Q: What is the target, and where does the binder sit?

A: It is a methyltransferase domain-containing protein from the Terrabacteria group. The binder, a nanobody, is modelled against a site of loops and helices that mixes aromatic and charged side chains. All structures and outcomes here reflect a computer prediction of the interface, with no laboratory measurement behind them.

Q: The target sequence is MLNQKGFNLWANDYDKTVQVSEEKNEYPFAGYKKILNMIFNEVMKKPQSNVLDIGFGTGVLTGKLYENGHAIDGIDFSSEMIRHAQMKMPDANLMEWDFSKGLPDSLKQKKYDFIISTYALHHLSDREKVGFIHNLLPLLSKTGKILIGDISFKNRQQLEQCKSDNLSHWDHDEFYFAADEITEALTPYGHCEYQSVSHCGGIFVITA

The starting nanobody, numbered sequentially along its chain, is EVQLVESGGGLVQAGGSLRLSCVASGISRLAFEMAWYRQPPGNERDWVATIFPDITDYADSVKGRFTVSRDNAKNTLYLQMNSLEPEDTATYYCWDFRRDIWGQGTLVTVSS

Computed backbone of the complex, before any changes:
Amino acid sequence: MLNQKGFNLWANDYDKTVQVSEEKNEYPFAGYKKILNMIFNEVMKKPQSNVLDIGFGTGVLTGKLYENGHAIDGIDFSSEMIRHAQMKMPDANLMEWDFSKGLPDSLKQKKYDFIISTYALHHLSDREKVGFIHNLLPLLSKTGKILIGDISFKNRQQLEQCKSDNLSHWDHDEFYFAADEITEALTPYGHCEYQSVSHCGGIFVITA
Amino acid sequence: EVQLVESGGGLVQAGGSLRLSCVASGISRLAFEMAWYRQPPGNERDWVATIFPDITDYADSVKGRFTVSRDNAKNTLYLQMNSLEPEDTATYYCWDFRRDIWGQGTLVTVSS
Repeated sequence: MLNQKGFNLWANDYDKTVQVSEEKNEYPFAGYKKILNMIFNEVMKKPQSNVLDIGFGTGVLTGKLYENGHAIDGIDFSSEMIRHAQMKMPDANLMEWDFSKGLPDSLKQKKYDFIISTYALHHLSDREKVGFIHNLLPLLSKTGKILIGDISFKNRQQLEQCKSDNLSHWDHDEFYFAADEITEALTPYGHCEYQSVSHCGGIFVITA
Repeated sequence: EVQLVESGGGLVQAGGSLRLSCVASGISRLAFEMAWYRQPPGNERDWVATIFPDITDYADSVKGRFTVSRDNAKNTLYLQMNSLEPEDTATYYCWDFRRDIWGQGTLVTVSS
């Protein structure tokens, strides 16, 4: 079970004037800051770890890990994301890659202590999620973990309830995680634990 | 179907202020992460600012002068630009990171 005790990813909170759903526990952002902070703290337990970030975006989480001495590899589909992140993390190995095509061959020879992905996998269909996660397992070191923080629900019923409650704001082009379904589908390949953080967000911890 | 449209650009004297808007259409809500970029004439596109729900980050060149904000009810992202300098002259773009969608841009010209 992950917690927020220890390090604070959000120590320099610059702009409090913008009010968003996370503070009001609303879809789709409820739990966002807590989820990222919990993943940050888990990775920080192993100093100078090897980290792969899938869909690192503008580098909010990954940049802080880099600053704290972790070795960073990352993939994102956007060349603009790569350029922006590389300026902040000159020593990071960042690669432009389309996740729907699987993993680049260059990663197949590496082992990671942590593979993280935050709010980056809900563009994959349910079947694509399982296949993609399965392909990540061989990249883990002996004690390595996959940490996924995303829009997610304990089960399909809760997902459908959230959709019904938020129909006017629901993003129909995204495929959110149903934790019981993902956990069951991953059973042949590894161990998957889920921790709800909010009514529409949580963390998966996956080991080989 | 999803479109981002910037507005609010124009000609302003150095030291002046402008407020840019980016209106999203074809979607029910703004993306989780949004950004402003700018492209000076004849140059590459440069990052200006990023906003996550209630966290902002800025390029060093604009920090303290520019403020990004969002209004989710109006599906609108804003960039307040104060103390403008001639080097701020550029076409400004908003970007939906998750959908990889760029607006068409709005030109800001800062005269000395």

Each candidate is compared with the parent sequence, the best design so far. What do S28R, L30I and F32V do in CDR1? Ser28 hydrogen-bonds to the backbone of target His169 and Trp170, Leu30 grazes target Phe29, and Phe32 lies against target Phe29, Tyr32 and Tyr119.

A: Predicted affinity falls, and no reliable pose emerges. Arginine may crowd the target's loop, or valine may leave its aromatic patch underfilled.

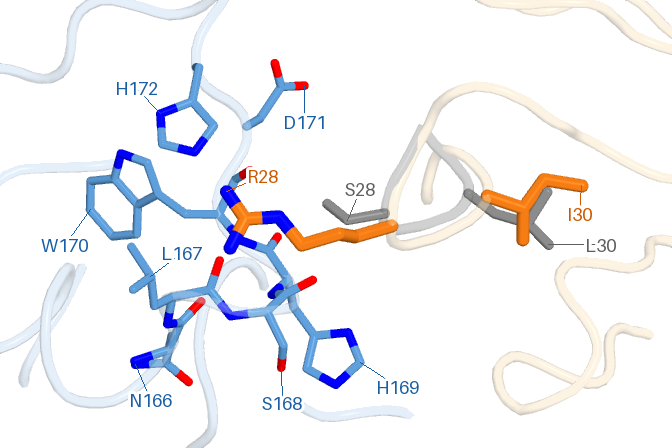
S28R and L30I overlaid on the parent's pose near target His169 and Trp170, with old side chains gray, new ones orange and target residues blue. These views use one predicted model apiece and draw its polar contacts as dashes; the text goes by what most predictions agree on, which may be fewer bonds.

Q: What about T50M and D54G in CDR2? Thr50 contacts target Thr58, and Asp54 forms a salt bridge with target Lys33.

A: This is a poorer predicted binder, with an uncertain placement. Glycine cannot make that bridge, but the two effects cannot be separated.

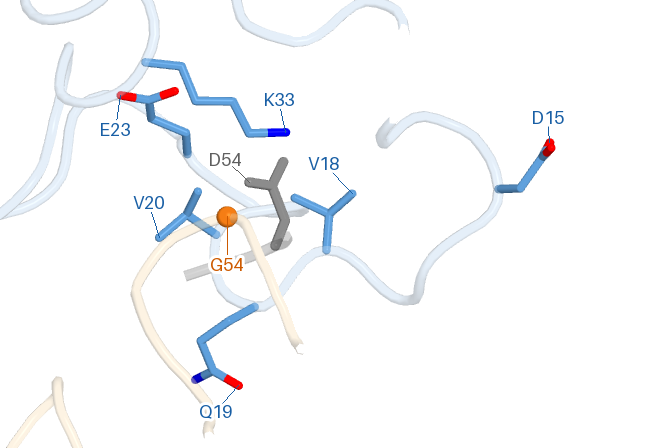
D54G near target Gln19, Glu23 and Lys33.

Q: And F32Y with T50F, at the residues touching the target's aromatic patch and Thr58?

A: The pair is computed to be unfavorable. The pose is unresolved, so crowding by the larger side chains is only a possibility.

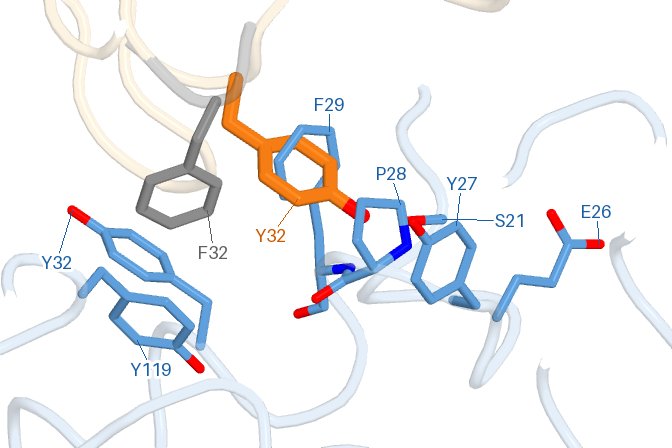
F32Y overlaid on the parent's pose near target Phe29, Tyr32 and Tyr119.

Q: How do S28G, I51V and D54Y fare? Ser28 holds the target's backbone, Ile51 has no consistent partner, and Asp54 pairs with target Lys33.

A: Predicted affinity falls, without a dependable pose. Giving up polar contacts in both loops may contribute.

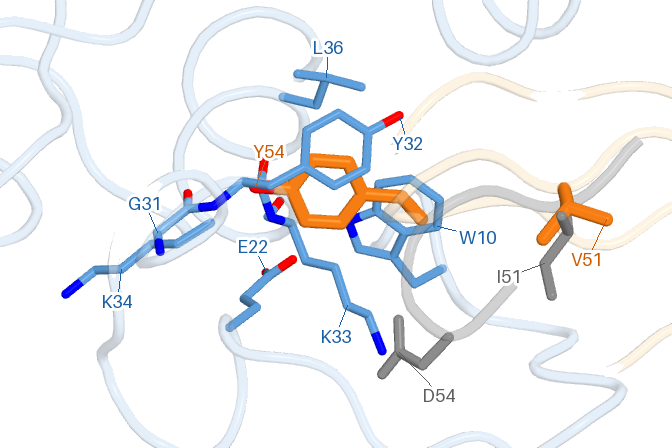
D54Y and I51V overlaid on the parent's pose near target Trp10, Tyr32 and Lys33.

Q: What of F52D and D57E in CDR2? Phe52 rests on target Tyr32 and Val60, and Asp57 bridges to target Lys88.

A: Predicted affinity is essentially unchanged, so the parent sequence stays. Asp52 hydrogen-bonds to target Tyr32 and Thr58, while Glu57 keeps the bridge. Polar bonds may compensate for the lost ring.

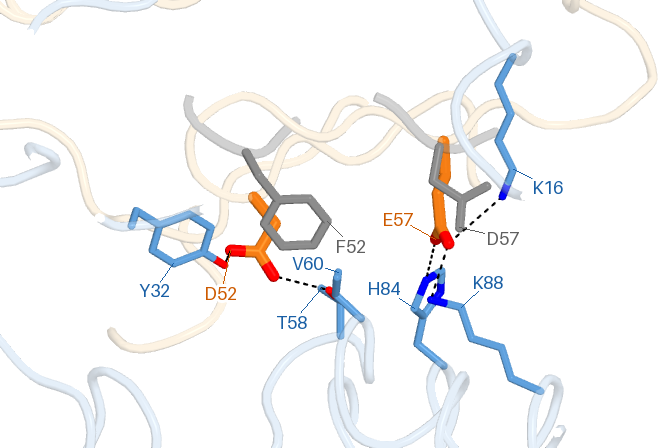
F52D and D57E with target Tyr32, Thr58, Val60 and Lys88.

Q: Suppose F52D comes with F97Y? In CDR3, Phe97 touches target Gly57 and Met81.

A: Predicted affinity rises, and both substitutions enter the parent sequence. Tyr97 hydrogen-bonds to target Asp76 and the Gly57 backbone, adding contact with Phe77 and Ser78. Asp52 bonds as in the previous candidate. The new hydroxyl plausibly satisfies the polar groups around the ring, though it is not tested alone.

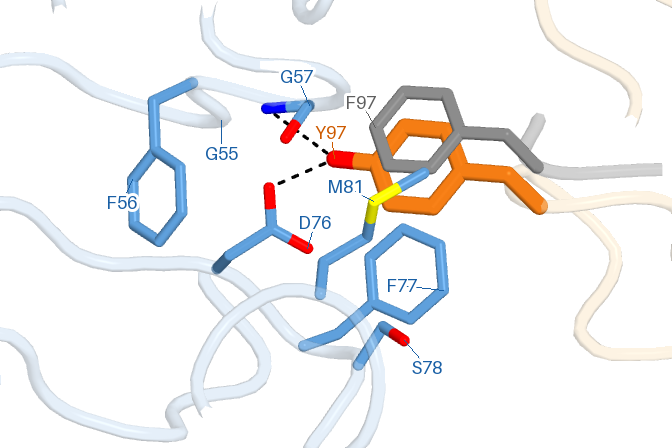
F97Y with target Gly57, Asp76, Phe77 and Met81.

Q: What about F32I with D54G? Phe32 now also reaches target Pro28 and Ile151, and Asp54 still pairs with target Lys33.

A: Predicted affinity holds level, and neither is kept. The pose shifts: Ile32 retains the three aromatic partners, the salt bridge goes, and binder Ile55 trades target Lys33 for Val60. That bridge appears dispensable here.

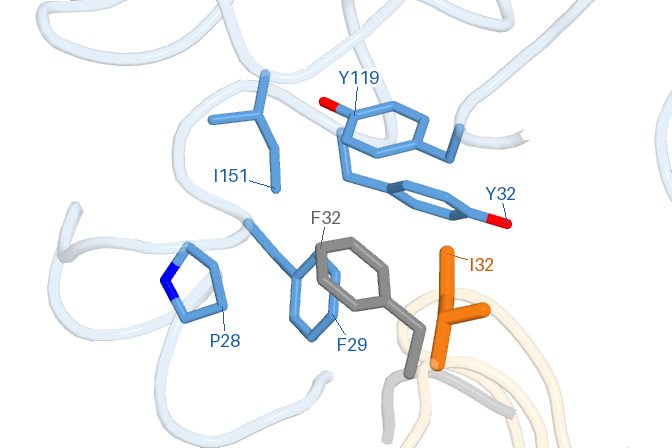
F32I with target Pro28, Phe29, Tyr32, Tyr119 and Ile151.

Q: And W95Q with R98K in CDR3? Trp95 covers target Ser78, Glu80 and Met81. Arg98 touches target Ala120 and hydrogen-bonds to the Tyr119 backbone.

A: This is a much poorer predicted binder, with no trustworthy pose. Glutamine lacks tryptophan's broad face and lysine offers fewer hydrogen-bonding options than arginine; either could matter.

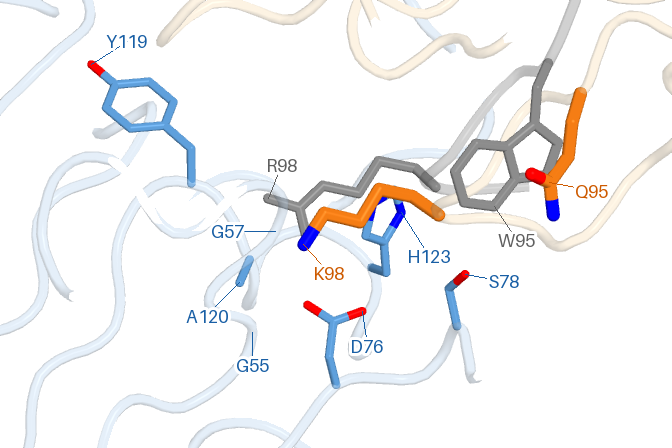
R98K and W95Q near target Ser78, Tyr119 and Ala120.

Q: What follows from I55T and R99A? Ile55 in CDR2 contacts target Trp10 and Lys33, and Arg99 in CDR3 bridges to target Asp171.

A: Predicted affinity falls sharply and the placement becomes unclear. Losing nonpolar surface and a charge pair together may be too costly.

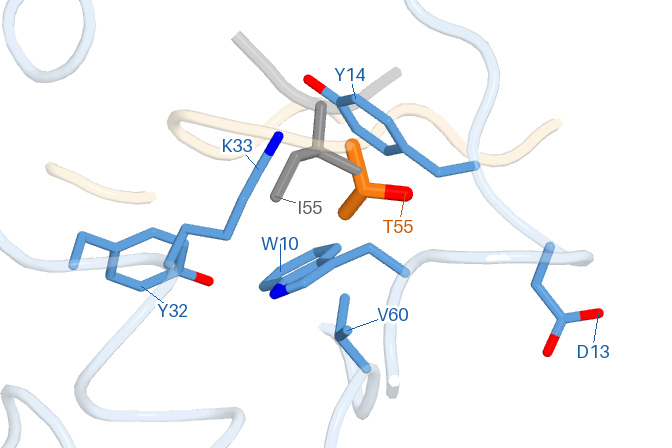
I55T near target Trp10, Lys33 and Val60.

Q: How about F32Y with W95E? Phe32 sits in the target's aromatic patch, and Trp95 against its Glu80 and Met81.

A: They are computed to be strongly unfavorable, and no pose is convincing. Glutamate could repel target Glu80, but F32Y also appears in an earlier poorer candidate.

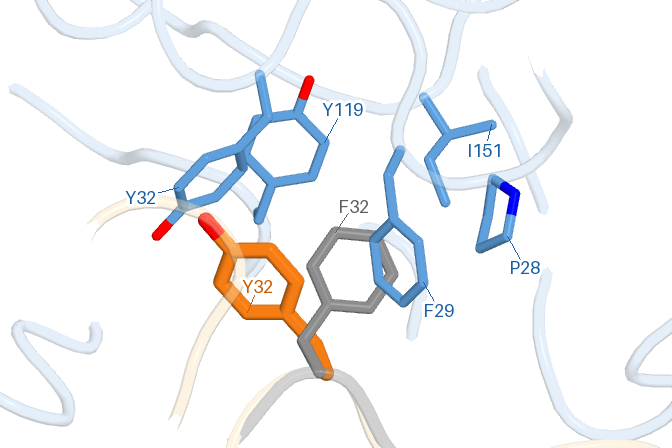
F32Y overlaid on the parent's pose near target Phe29, Tyr32 and Tyr119.

Q: What do S28K, R29H and R98E do? Ser28 and Arg98 bond to the target's backbone, while Arg29 touches target Pro28 and bridges to Glu174.

A: The result is a poorer predicted binder. Lys28 lies along target His169 to Asp171 without serine's hydrogen bonds, His29 loses the bridge, and Glu98 sits near the like charge of target Glu174. This acidic loop probably prefers positive partners.

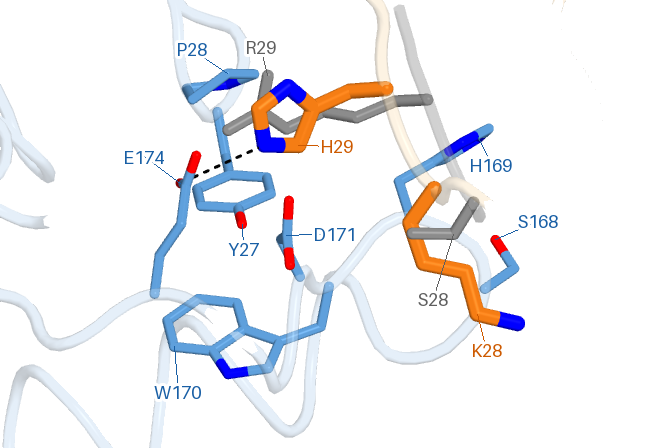
R29H and S28K with target Pro28, His169, Trp170, Asp171 and Glu174.

Q: And E33L, D54G and D57E? Glu33 in CDR1 touches target Thr58, while Asp54 and Asp57 bridge to target Lys33 and Lys88.

A: Predicted affinity rises, and all three are carried forward. Leu33 contacts target Gly57 and Thr58, Gly54 only brushes the surface, and Glu57 keeps its bridge. Binder Arg98 gains a bridge to target Asp171, and Arg29 a hydrogen bond to Tyr176. Leucine may suit this uncharged spot, but the gain belongs to the set.

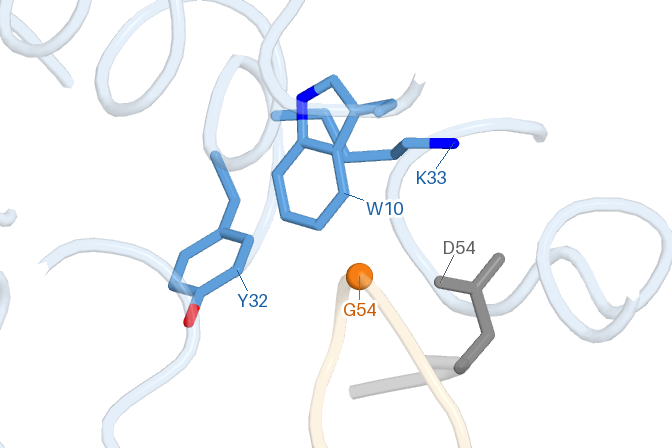
D54G with the old binder overlaid on the new pose, near target Trp10, Tyr32 and Lys33.

Q: What about G54T with R98M? Gly54 skims target Trp10, Tyr32 and Lys33, and Arg98 bridges to target Asp171 and Glu174.

A: Predicted affinity falls steeply. Thr54 sits closer against the same neighbors, and Met98 contacts target Phe77 and His123. The added packing seems a poor exchange for arginine's salt bridges.

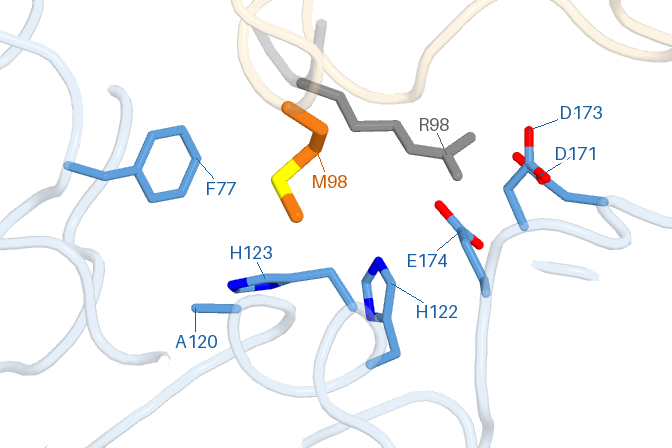
R98M with target Phe77, His123, Asp171 and Glu174.

Q: How do F32K and L33E compare? Phe32 touches target Phe29 and Tyr119, and Leu33 target Gly57 and Thr58.

A: Predicted affinity stays about the same, as does the parent sequence. Lys32 lies along the aromatic patch and hydrogen-bonds to target Tyr32, while binder Glu33 keeps only target Thr58. Lysine's long carbon chain may stand in for the ring.

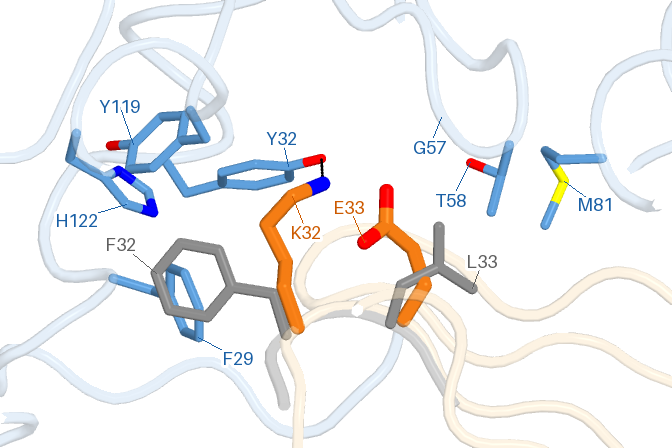
F32K and L33E with target Phe29, Tyr32, Thr58 and Tyr119.

Q: What does T50M do alone, now that Thr50 hardly reaches target Thr58?

A: It is computed to be favorable and joins the parent sequence, although binder Arg99 loses its bridge to target Asp171. Met50 reaches target Met81 and His84, probably filling space that threonine leaves open. T50M and D54G together fare worse in the starting design, so their value evidently depends on the surrounding sequence.

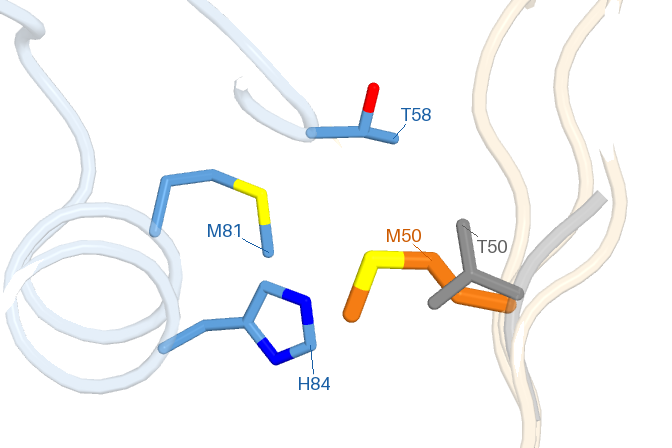
T50M with target Thr58, Met81 and His84.

Q: And F32W with D52H? Phe32 contacts target Phe29, and Asp52 hydrogen-bonds to target Thr58.

A: Predicted affinity falls. Trp32 adds target Tyr32 and Tyr119, and His52 keeps the hydrogen bond while reaching target Val60. However, binder Arg29, Leu33 and Arg98 lose contacts, so the extra bulk may disturb the fit elsewhere.

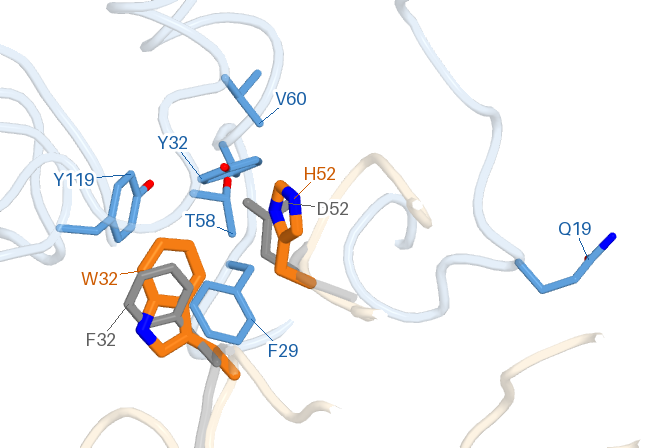
F32W and D52H with target Phe29, Tyr32, Thr58 and Val60.

Q: What of F32I with T56S? Phe32 rests on target Phe29, and Thr56 in CDR2 grazes target Asp15 and Thr17.

A: This is a better predicted binder, and both are kept. Ile32 contacts target Phe29 and Tyr119, Ser56 has no stable partner, and binder Asp52 regains its hydrogen bond to target Tyr32. These small changes do not clearly explain the gain.

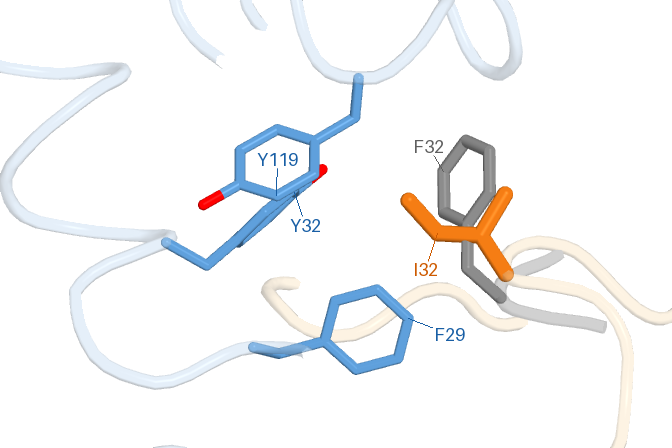
F32I with target Phe29, Tyr32 and Tyr119.

Q: Which design is best overall?

A: That last candidate, a far better predicted binder than the start, with a confidently modelled interface. It carries F32I, E33L, T50M, F52D, D54G, T56S, D57E and F97Y.

Its sequence is EVQLVESGGGLVQAGGSLRLSCVASGISRLAILMAWYRQPPGNERDWVAMIDPGISEYADSVKGRFTVSRDNAKNTLYLQMNSLEPEDTATYYCWDYRRDIWGQGTLVTVSS

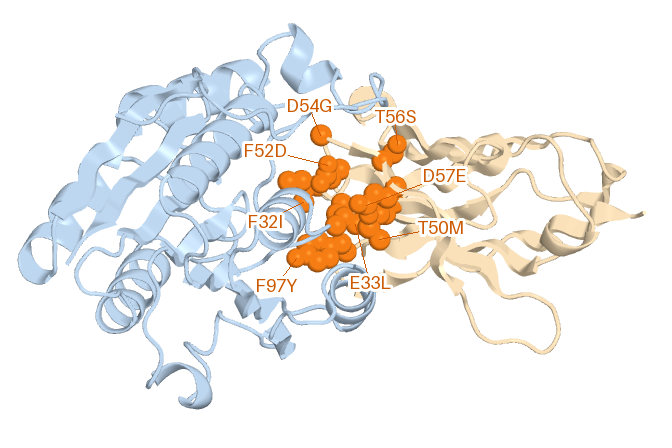
The final complex, with the target pale blue, the binder pale orange and side chains that differ from the start as orange spheres.

Q: What does this target want from a binder?

A: The predictions favor arginines at binder positions 29 and 98, facing target Asp171 and Glu174, with Ser28 bonding to the nearby backbone. Around target Met81, they favor Trp95, a long nonpolar Met50, and Tyr97 with its hydroxyl toward target Asp76. Binder Asp52 supplies hydrogen bonds to target Tyr32 and Thr58, and an acidic residue at 57 pairs with target Lys88. Medium-sized nonpolar residues suit positions 32, 33 and 55, although 32 and 33 tolerate a charged pair.

They disfavor candidates that replace Trp95 or Arg98, put negative charge beside the target's acidic loop, or place tyrosine or tryptophan at binder position 32. Only T50M is tested alone, so the other preferences are inferences from combinations and modelled contacts.